# Editing a minibinder against a Gongylonema pulchrum PfkB protein

The starting design is a 64-residue minibinder that lays a strand and a helix against a PfkB domain-containing protein from Gongylonema pulchrum.

Target sequence: MSKQILVVGLTCVDIINYVTSYPAEDSDSRVMKQVWTIGGNAANNVTVLNQLNSHSILFSAIPMNNPVITSLLGKVGISTKHCLQRTNCELPTSTVIVNEKKATRTIMHYRGKLQEPSLDELQATFPDIGVFSWIHFEGRNFENLLSMIRFVYNQRRNQRPKISLECEKVRDFETLEDAIPFADVIFISKDFARFISYRLGCYKTCFDRLYFHCHVLFRQ

Starting design: MKKKIIDFGDNSKELREQIKSLLSEDLDDEDRAELMLTAVMLVRMGEPENKELIERVKKKLEEN

In silico complex, binder last:
Amino acid sequence: MSKQILVVGLTCVDIINYVTSYPAEDSDSRVMKQVWTIGGNAANNVTVLNQLNSHSILFSAIPMNNPVITSLLGKVGISTKHCLQRTNCELPTSTVIVNEKKATRTIMHYRGKLQEPSLDELQATFPDIGVFSWIHFEGRNFENLLSMIRFVYNQRRNQRPKISLECEKVRDFETLEDAIPFADVIFISKDFARFISYRLGCYKTCFDRLYFHCHVLFRQ
Amino acid sequence: MKKKIIDFGDNSKELREQIKSLLSEDLDDEDRAELMLTAVMLVRMGEPENKELIERVKKKLEEN
Repeated sequence: MSKQILVVGLTCVDIINYVTSYPAEDSDSRVMKQVWTIGGNAANNVTVLNQLNSHSILFSAIPMNNPVITSLLGKVGISTKHCLQRTNCELPTSTVIVNEKKATRTIMHYRGKLQEPSLDELQATFPDIGVFSWIHFEGRNFENLLSMIRFVYNQRRNQRPKISLECEKVRDFETLEDAIPFADVIFISKDFARFISYRLGCYKTCFDRLYFHCHVLFRQ
Repeated sequence: MKKKIIDFGDNSKELREQIKSLLSEDLDDEDRAELMLTAVMLVRMGEPENKELIERVKKKLEEN
């Protein structure tokens, strides 16, 4: 019987508008189709894990008593049992315009006033993190990320889940740099990998010391 | 112990090679989780040519 995976990060709502061409500024146009769906990398990871017949646990903050996000999470089969319910916050959203003619997308993200999880809340929600085989952290919530990932890293070896960290945006490198040593696996974007290579003055396939192992794939 | 770095950019080659490596092994709980998370990244890329590999992952994960 396999232990479960814990996924920590953002849950938001994607509002996807399909158009045949990008609308002119200051115009009034119709979309061909609109889809409201769950977004945020953590919630998306859980959605796909469920499609792989793995029941992972989402640890994320969501607005309390919001019927939109609750209904959408239900539709993708994500349990909110372990999510933090926030009052006095706004729903994080991504407004997406998909231009089908040019096969492009434009994304406008609204963060809202959603307080993401703290270390104290992680410990209160999961008193024994040794029940997990793996904890995957989205590289965000930098106020709390370092304390949470260090806490997991410092568990006794026979009770410590494996740790992964998702490193996507180059602008976040200086904050993520402090968390990276505590991860066993690092999922990196091409742009993030290129930035690491530039900073180190060479391409590297392995981070053996204070720096990172890197499989560098540049965009063609 | 070396860290694993898995690039999930526009090119699925790295993800596919990692998945194939894990598929050839007997998996403990940690390896199963690594396979699952690496496969999640591949699915998020949405490339139809990866369907067969994802089905191999599902079959591997169902083995007792």

The binder's strand pairs backbone to backbone with target D184, I186 and I188. On the binder's second helix, A33, L37 and V40 cover a largely hydrophobic patch that includes target I5, L49, W134 and F187, while binder R44 forms a salt bridge with target E166.

All structures and outcomes here are computed, and none has been checked by experiment. Each design is made from, and compared with, the best so far, called the incumbent.

## M36E

What happens when M36E puts an acid on the second helix? Predicted affinity rises sharply, and this design becomes the incumbent. Glutamate keeps methionine's packing against target I5 and S54 and adds a hydrogen bond to that serine, which plausibly helps. Binder L37 also gains contact with target I5.

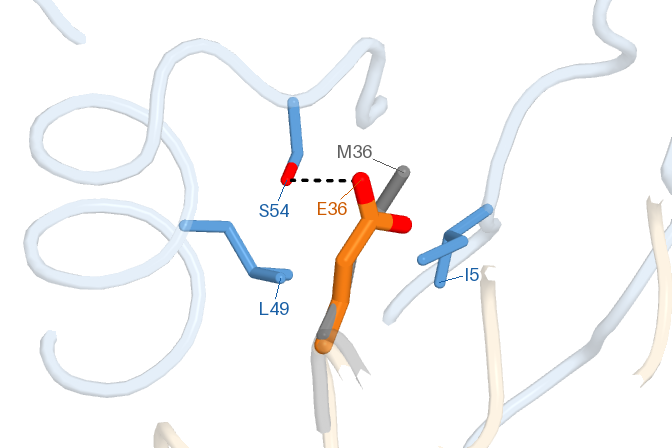
M36E is shown with the old side chain in gray, the new one in orange, and target I5, L49 and S54 in blue. Each close-up shows one of several predicted models, with close polar atoms joined by dashes; the text follows the consensus of the predictions, so the two can differ.

## T38I

How does T38I, which removes a hydroxyl from the same helix, fare? Predicted affinity falls, so threonine stays. Either residue only grazes target F187. Elsewhere, binder I5 gains target F207 and binder L37 loses target I5, an exchange that does not clearly explain the fall.

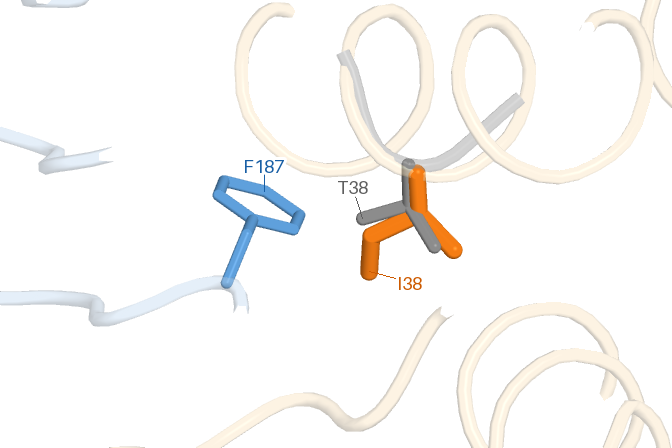
T38I is shown beside target F187.

## E36R

What does reversing the charge with E36R do? It lowers predicted affinity, and the incumbent stands. Arginine still lies against target I5 and S54 and even reaches L49, but the hydrogen bond to the serine is gone. Extra reach seems a poor substitute for the carboxylate.

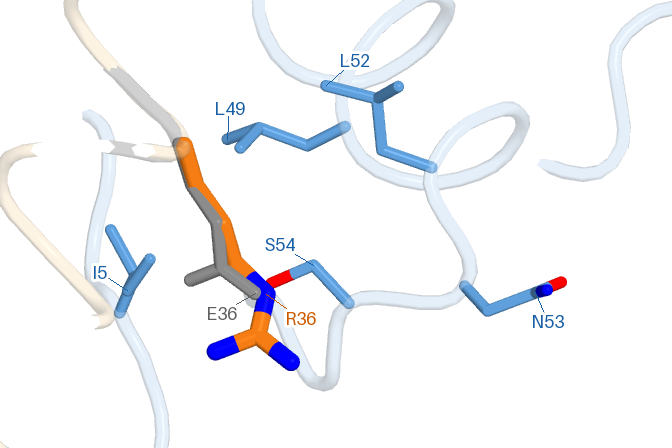
E36R appears among target I5, L49, L52, N53 and S54.

## K2R/L15I/R32Q/K58R

What comes of K2R/L15I/R32Q/K58R, spread over the N-terminal loop and all three helices? Predicted affinity falls, and the set is dropped. Binder R2 gives up lysine's packing on target H215, while binder R58 adds a hydrogen bond to the backbone of target Q51. Positions 15 and 32 make little or no contact before or after, and binder M41 loses target E166. No single edit can be blamed.

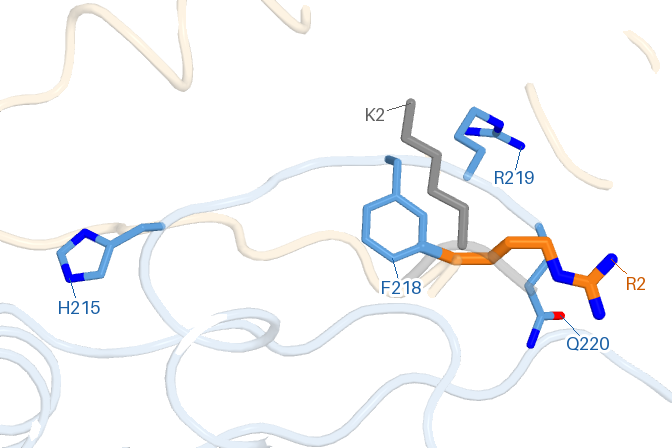
K2R is drawn with target H215, F218, R219 and Q220.

## L37W/K58I

How does the design respond to L37W/K58I, on the second and third helices? Predicted affinity falls steeply, and neither edit is kept. Binder I58 rests on target L52 as lysine did. Tryptophan gains target V7, N45 and L49, but the pose shifts, and both it and binder A33 lose target I5. The rigid ring may be too bulky for this patch, though its effect is not isolated.

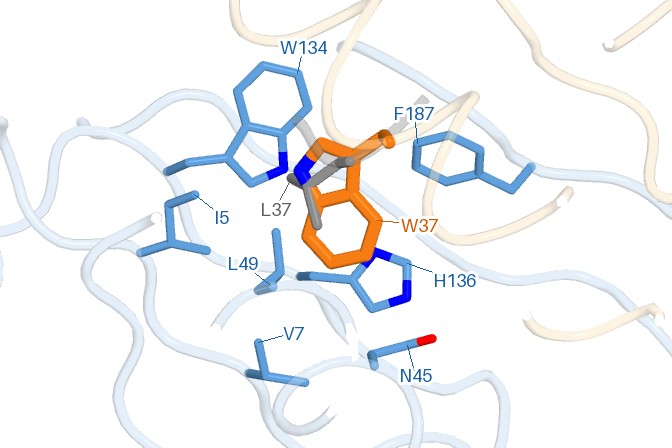
L37W is shown among target I5, V7, N45, L49, W134, H136 and F187.

## E30Q/L37M

Where does E30Q/L37M, a pair on the second helix, lead? Predicted affinity rises, making this the incumbent. In a shifted pose, methionine keeps leucine's contacts with target I5, W134, H136 and F187 and adds L49. Glutamine stays against target K162, picks up S133 and hydrogen-bonds to the R160 backbone. A flexible hydrophobic chain can follow an uneven surface, and an amide can donate a hydrogen bond where a carboxylate cannot, so either edit could contribute.

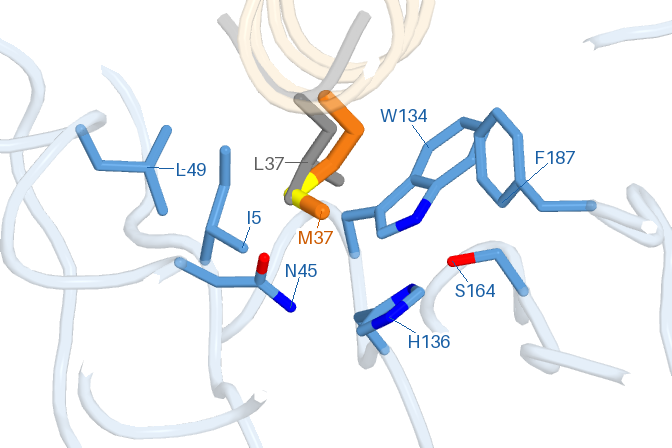
L37M appears with target residues including I5, L49, W134, H136 and F187.

## E14T/A39F

What is the effect of E14T/A39F, on the first and second helices? Predicted affinity falls, leaving the incumbent in place. Threonine loses a faint contact with target Y211, while phenylalanine settles on target V48 and L52. The pose moves, and binder E36, M37 and K58 lose packing on target S54, I5 and L52, respectively. The ring may win its contacts at its neighbors' expense.

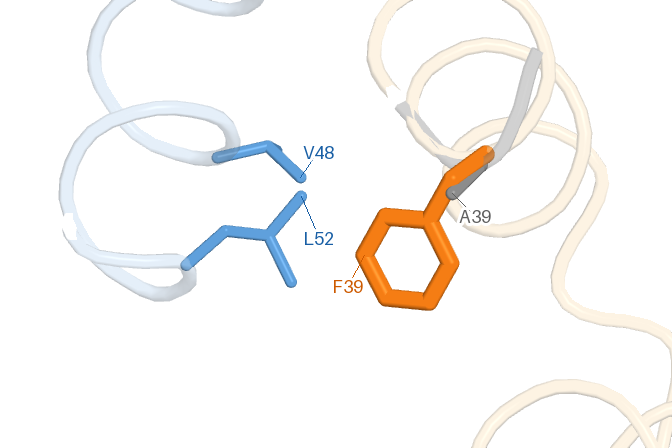
A39F is drawn beside target V48 and L52.

## A33M/G46S

What if A33M/G46S enlarges small residues in the second helix and the following loop? There is a large fall in predicted affinity, and both edits are discarded. Position 46 has no lasting target contact either way. Methionine adds target S133 to alanine's contacts with target I5 and W134, but binder Q30 loses its hold on target S133 and R160 as the pose shifts. Crowding is a plausible cause, although losing the loop glycine could also matter.

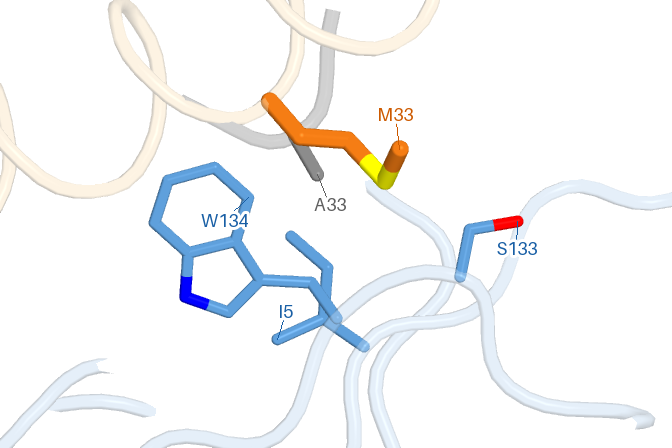
A33M is shown with target I5, S133 and W134.

## E36M/R44K

How does E36M/R44K, on the second helix, compare? Predicted affinity is about the same, so E36 and R44 remain. Methionine forfeits the hydrogen bond to target S54. Lysine keeps arginine's links to target N45 and E166, loses N41 and sits near the like-charged R219.

Undoing M36E thus shows no clear cost here, despite the earlier large gain. The shifted pose, with a new hydrogen bond from binder D29 to the backbone of target K3, may compensate, but the contacts do not settle it.

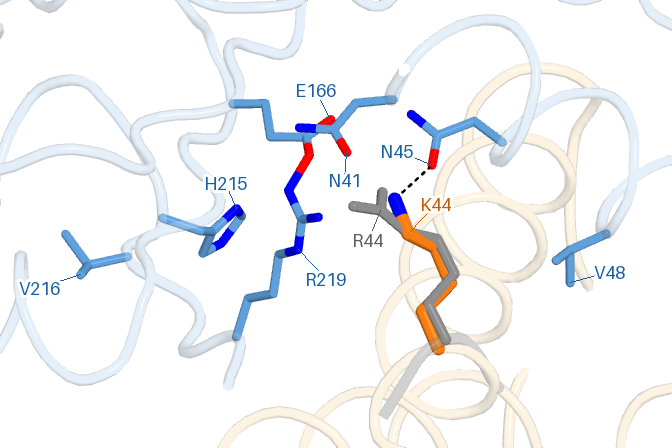
R44K appears with target residues including N41, N45, E166 and R219.

## M41F

What does an aromatic ring do in M41F, on the second helix? Predicted affinity holds about level, and methionine stays. Phenylalanine extends the contact from target F187 to H136 and E166, but the pose shifts and binder R44 lets go of target N41. The gain and loss may cancel.

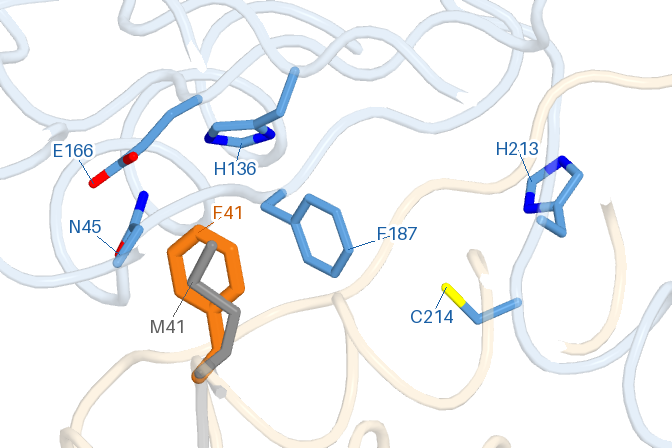
M41F is drawn with target residues including H136, E166 and F187.

## D29E

What follows when D29E lengthens an acid early in the second helix? Predicted affinity hardly moves, and the incumbent is retained. Aspartate only brushes the target, whereas glutamate lies against target S2 and K3 and hydrogen-bonds to the latter's backbone. These contacts near the target's chain end apparently add little.

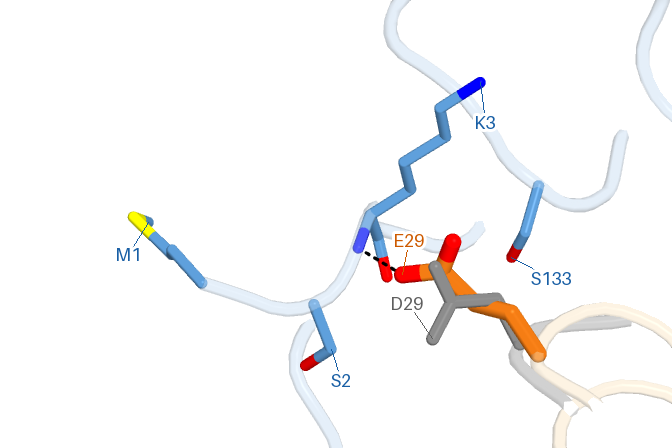
D29E is shown near target M1, S2, K3 and S133.

## D7W

How does D7W, on the strand, turn out? It leaves predicted affinity essentially unchanged and is not carried forward. Aspartate skims target I188, while tryptophan rests on target K190 and A193 in a shifted pose. The contacts do not explain why this added packing brings no benefit.

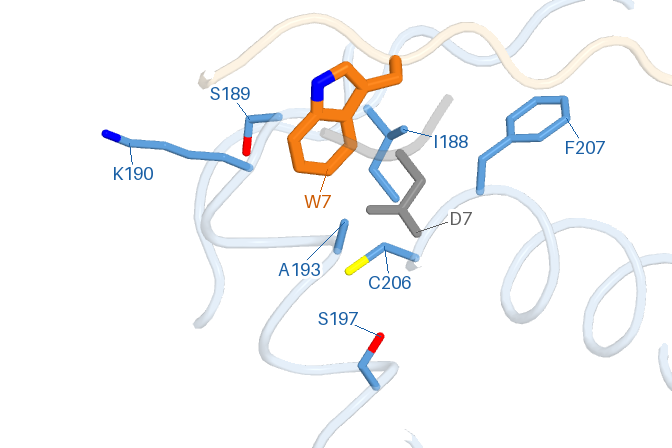
D7W appears with target residues including I188, K190 and A193.

## K4F/L15F/A39G/K58R

What results from K4F/L15F/A39G/K58R, which alters the strand and every helix? Predicted affinity falls, and none of the edits survives. Binder K4 pairs through its backbone with target D184 and I186, but in the new pose F4 lies against target N41 and E166 instead. Binder F15 loses a slight contact with target F187, G39 stays marginal, and R58 only skims target Q51 and L52. Disrupted strand pairing is a likely cause, though which edit triggers it is unknown.

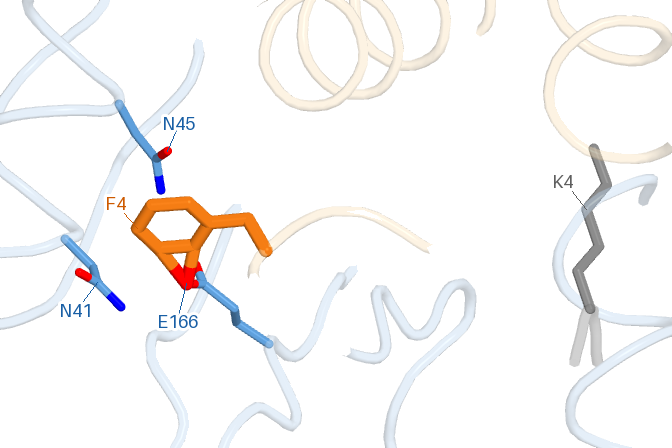
K4F is shown with target N41, N45 and E166, with the old binder laid onto the new pose.

## M37R

What happens when M37R brings a positive charge to the second helix? Predicted affinity falls sharply, so methionine is kept. Arginine hydrogen-bonds to target N45 and H136 but loses L49 and F187. As the pose shifts, binder Q30 and R44 lose some packing too. The new bonds probably cannot repay the cost of burying a charge among hydrophobic residues.

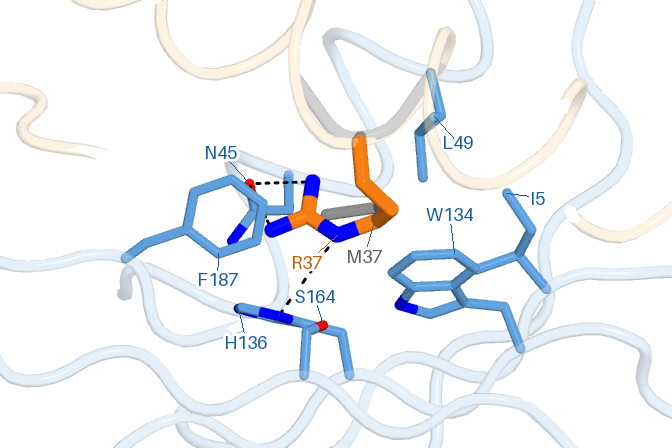
M37R is drawn with target residues including N45, L49, W134, H136 and F187.

## M1F/K2P/D7V/D29E

How does M1F/K2P/D7V/D29E, spanning the N-terminal loop, strand and second helix, fare? Predicted affinity rises, and all four edits enter the incumbent.

The once loosely touching N-terminus now lies along the target. Binder F1 pairs with the backbone of target P181 and packs against C206 and F207, while binder P2 meets target I180, A183 and I186 and takes a backbone hydrogen bond from R209. Binder V7, of a branched type that suits strands, contacts target I188, A193 and L217. In the shifted pose, binder K3 and F8 extend the backbone pairing.

Binder E29 again reaches target S2 and K3. Since D29E alone is neutral, the other edits probably drive the rise, but their shares cannot be separated.

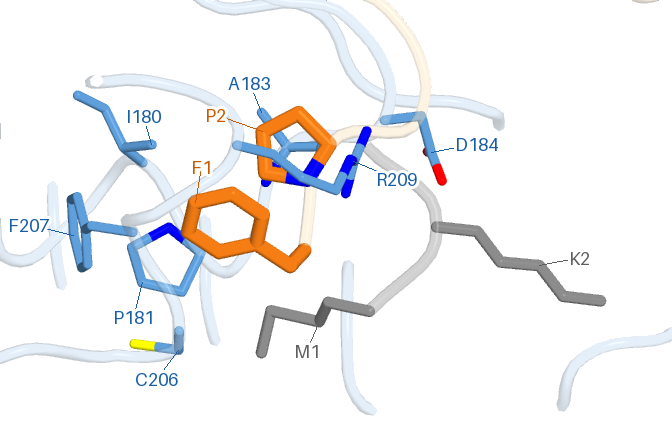
M1F/K2P appears with target I180, P181, A183, D184, C206, F207 and R209.

## E14Y/E29L/Q30L/E36D

What does E14Y/E29L/Q30L/E36D do across the first two helices? Predicted affinity falls a long way, and the incumbent holds. Tyrosine loses glutamate's hydrogen bond to target H213. The leucines keep their packing, but their side chains cannot bond to the backbone of target K3, S133 or R160. Binder D36 still bonds to target S54, while binder V7 loses target A193 and L217. The missing polar links are a reasonable explanation, though no edit is isolated.

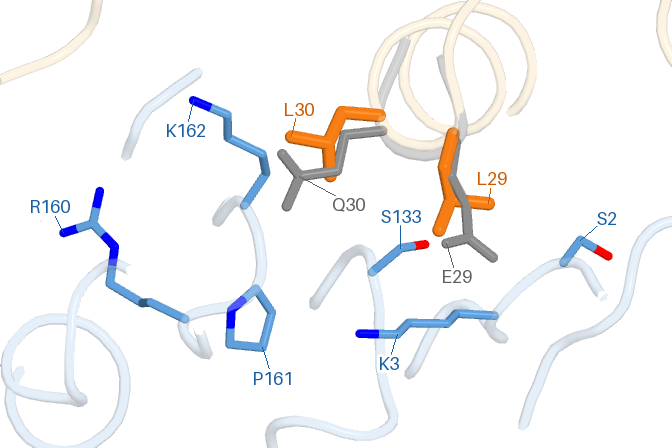
E29L/Q30L is shown with target S2, K3, S133, R160, P161 and K162.

## F8Y

What changes when F8Y adds a hydroxyl on the strand? Predicted affinity stays about where it is, and phenylalanine remains. Tyrosine preserves the backbone pairing and the packing on target F187, I188 and S189, but loses E166 and E168. Contact with those acids seems dispensable here.

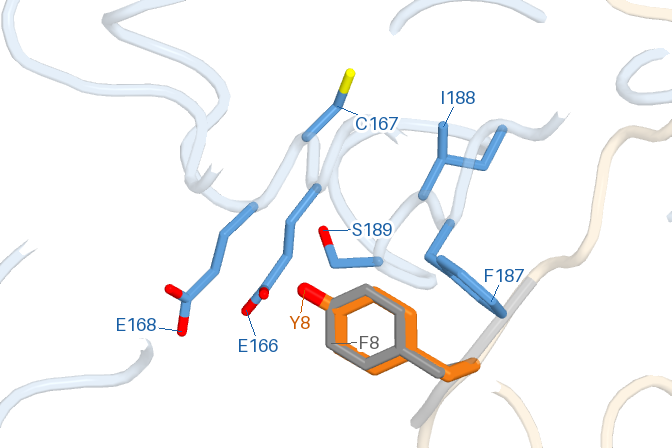
F8Y is drawn with target E166, C167, E168, F187, I188 and S189.

## M1F/K2P/D7V/D29E/E30Q/M36E/L37M

The best design overall combines M36E, E30Q/L37M and M1F/K2P/D7V/D29E. Its predicted affinity is far above that of the start, and its interface is modelled with confidence.

Final design: FPKKIIVFGDNSKELREQIKSLLSEDLDEQDRAELEMTAVMLVRMGEPENKELIERVKKKLEEN

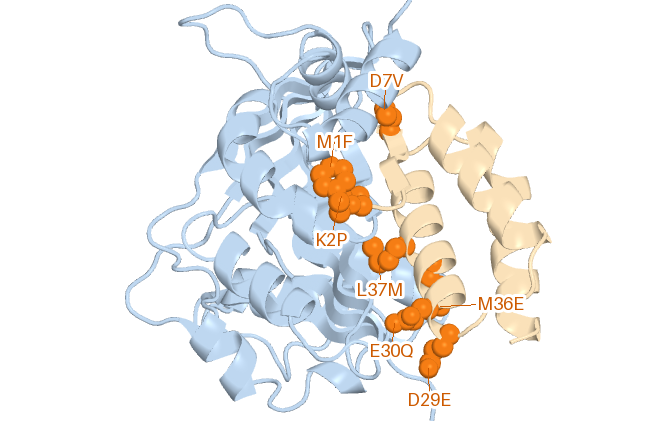
The whole final complex shows the target in pale blue and the binder in pale orange, with side chains that differ from the start as orange spheres.

The predictions favor a binder whose backbone, from position 3 to 8, pairs with the target between D184 and K190, with hydrophobic side chains at binder positions 5 to 8. Binder F1, P2 and V7 are favored as a group, alongside E29.

On the binder's second helix, they favor a small residue at 33 and a flexible hydrophobic one at 37, with V40 and M41 continuing the packing. Polar side chains border this patch: binder Q30 bonds to the target backbone, E36 to target S54, and R44 to target E166, although methionine at 36 together with lysine at 44 does about as well.

The predictions argue against arginine at binder position 36 or 37 and isoleucine at 38. Less certainly, because those edits come in groups, they disfavor bulk at 33, 37 or 39, leucines at 29 and 30, and changes that disturb the strand pairing. Extra contact alone often leaves predicted affinity level or lower, especially when it displaces contacts the binder already has.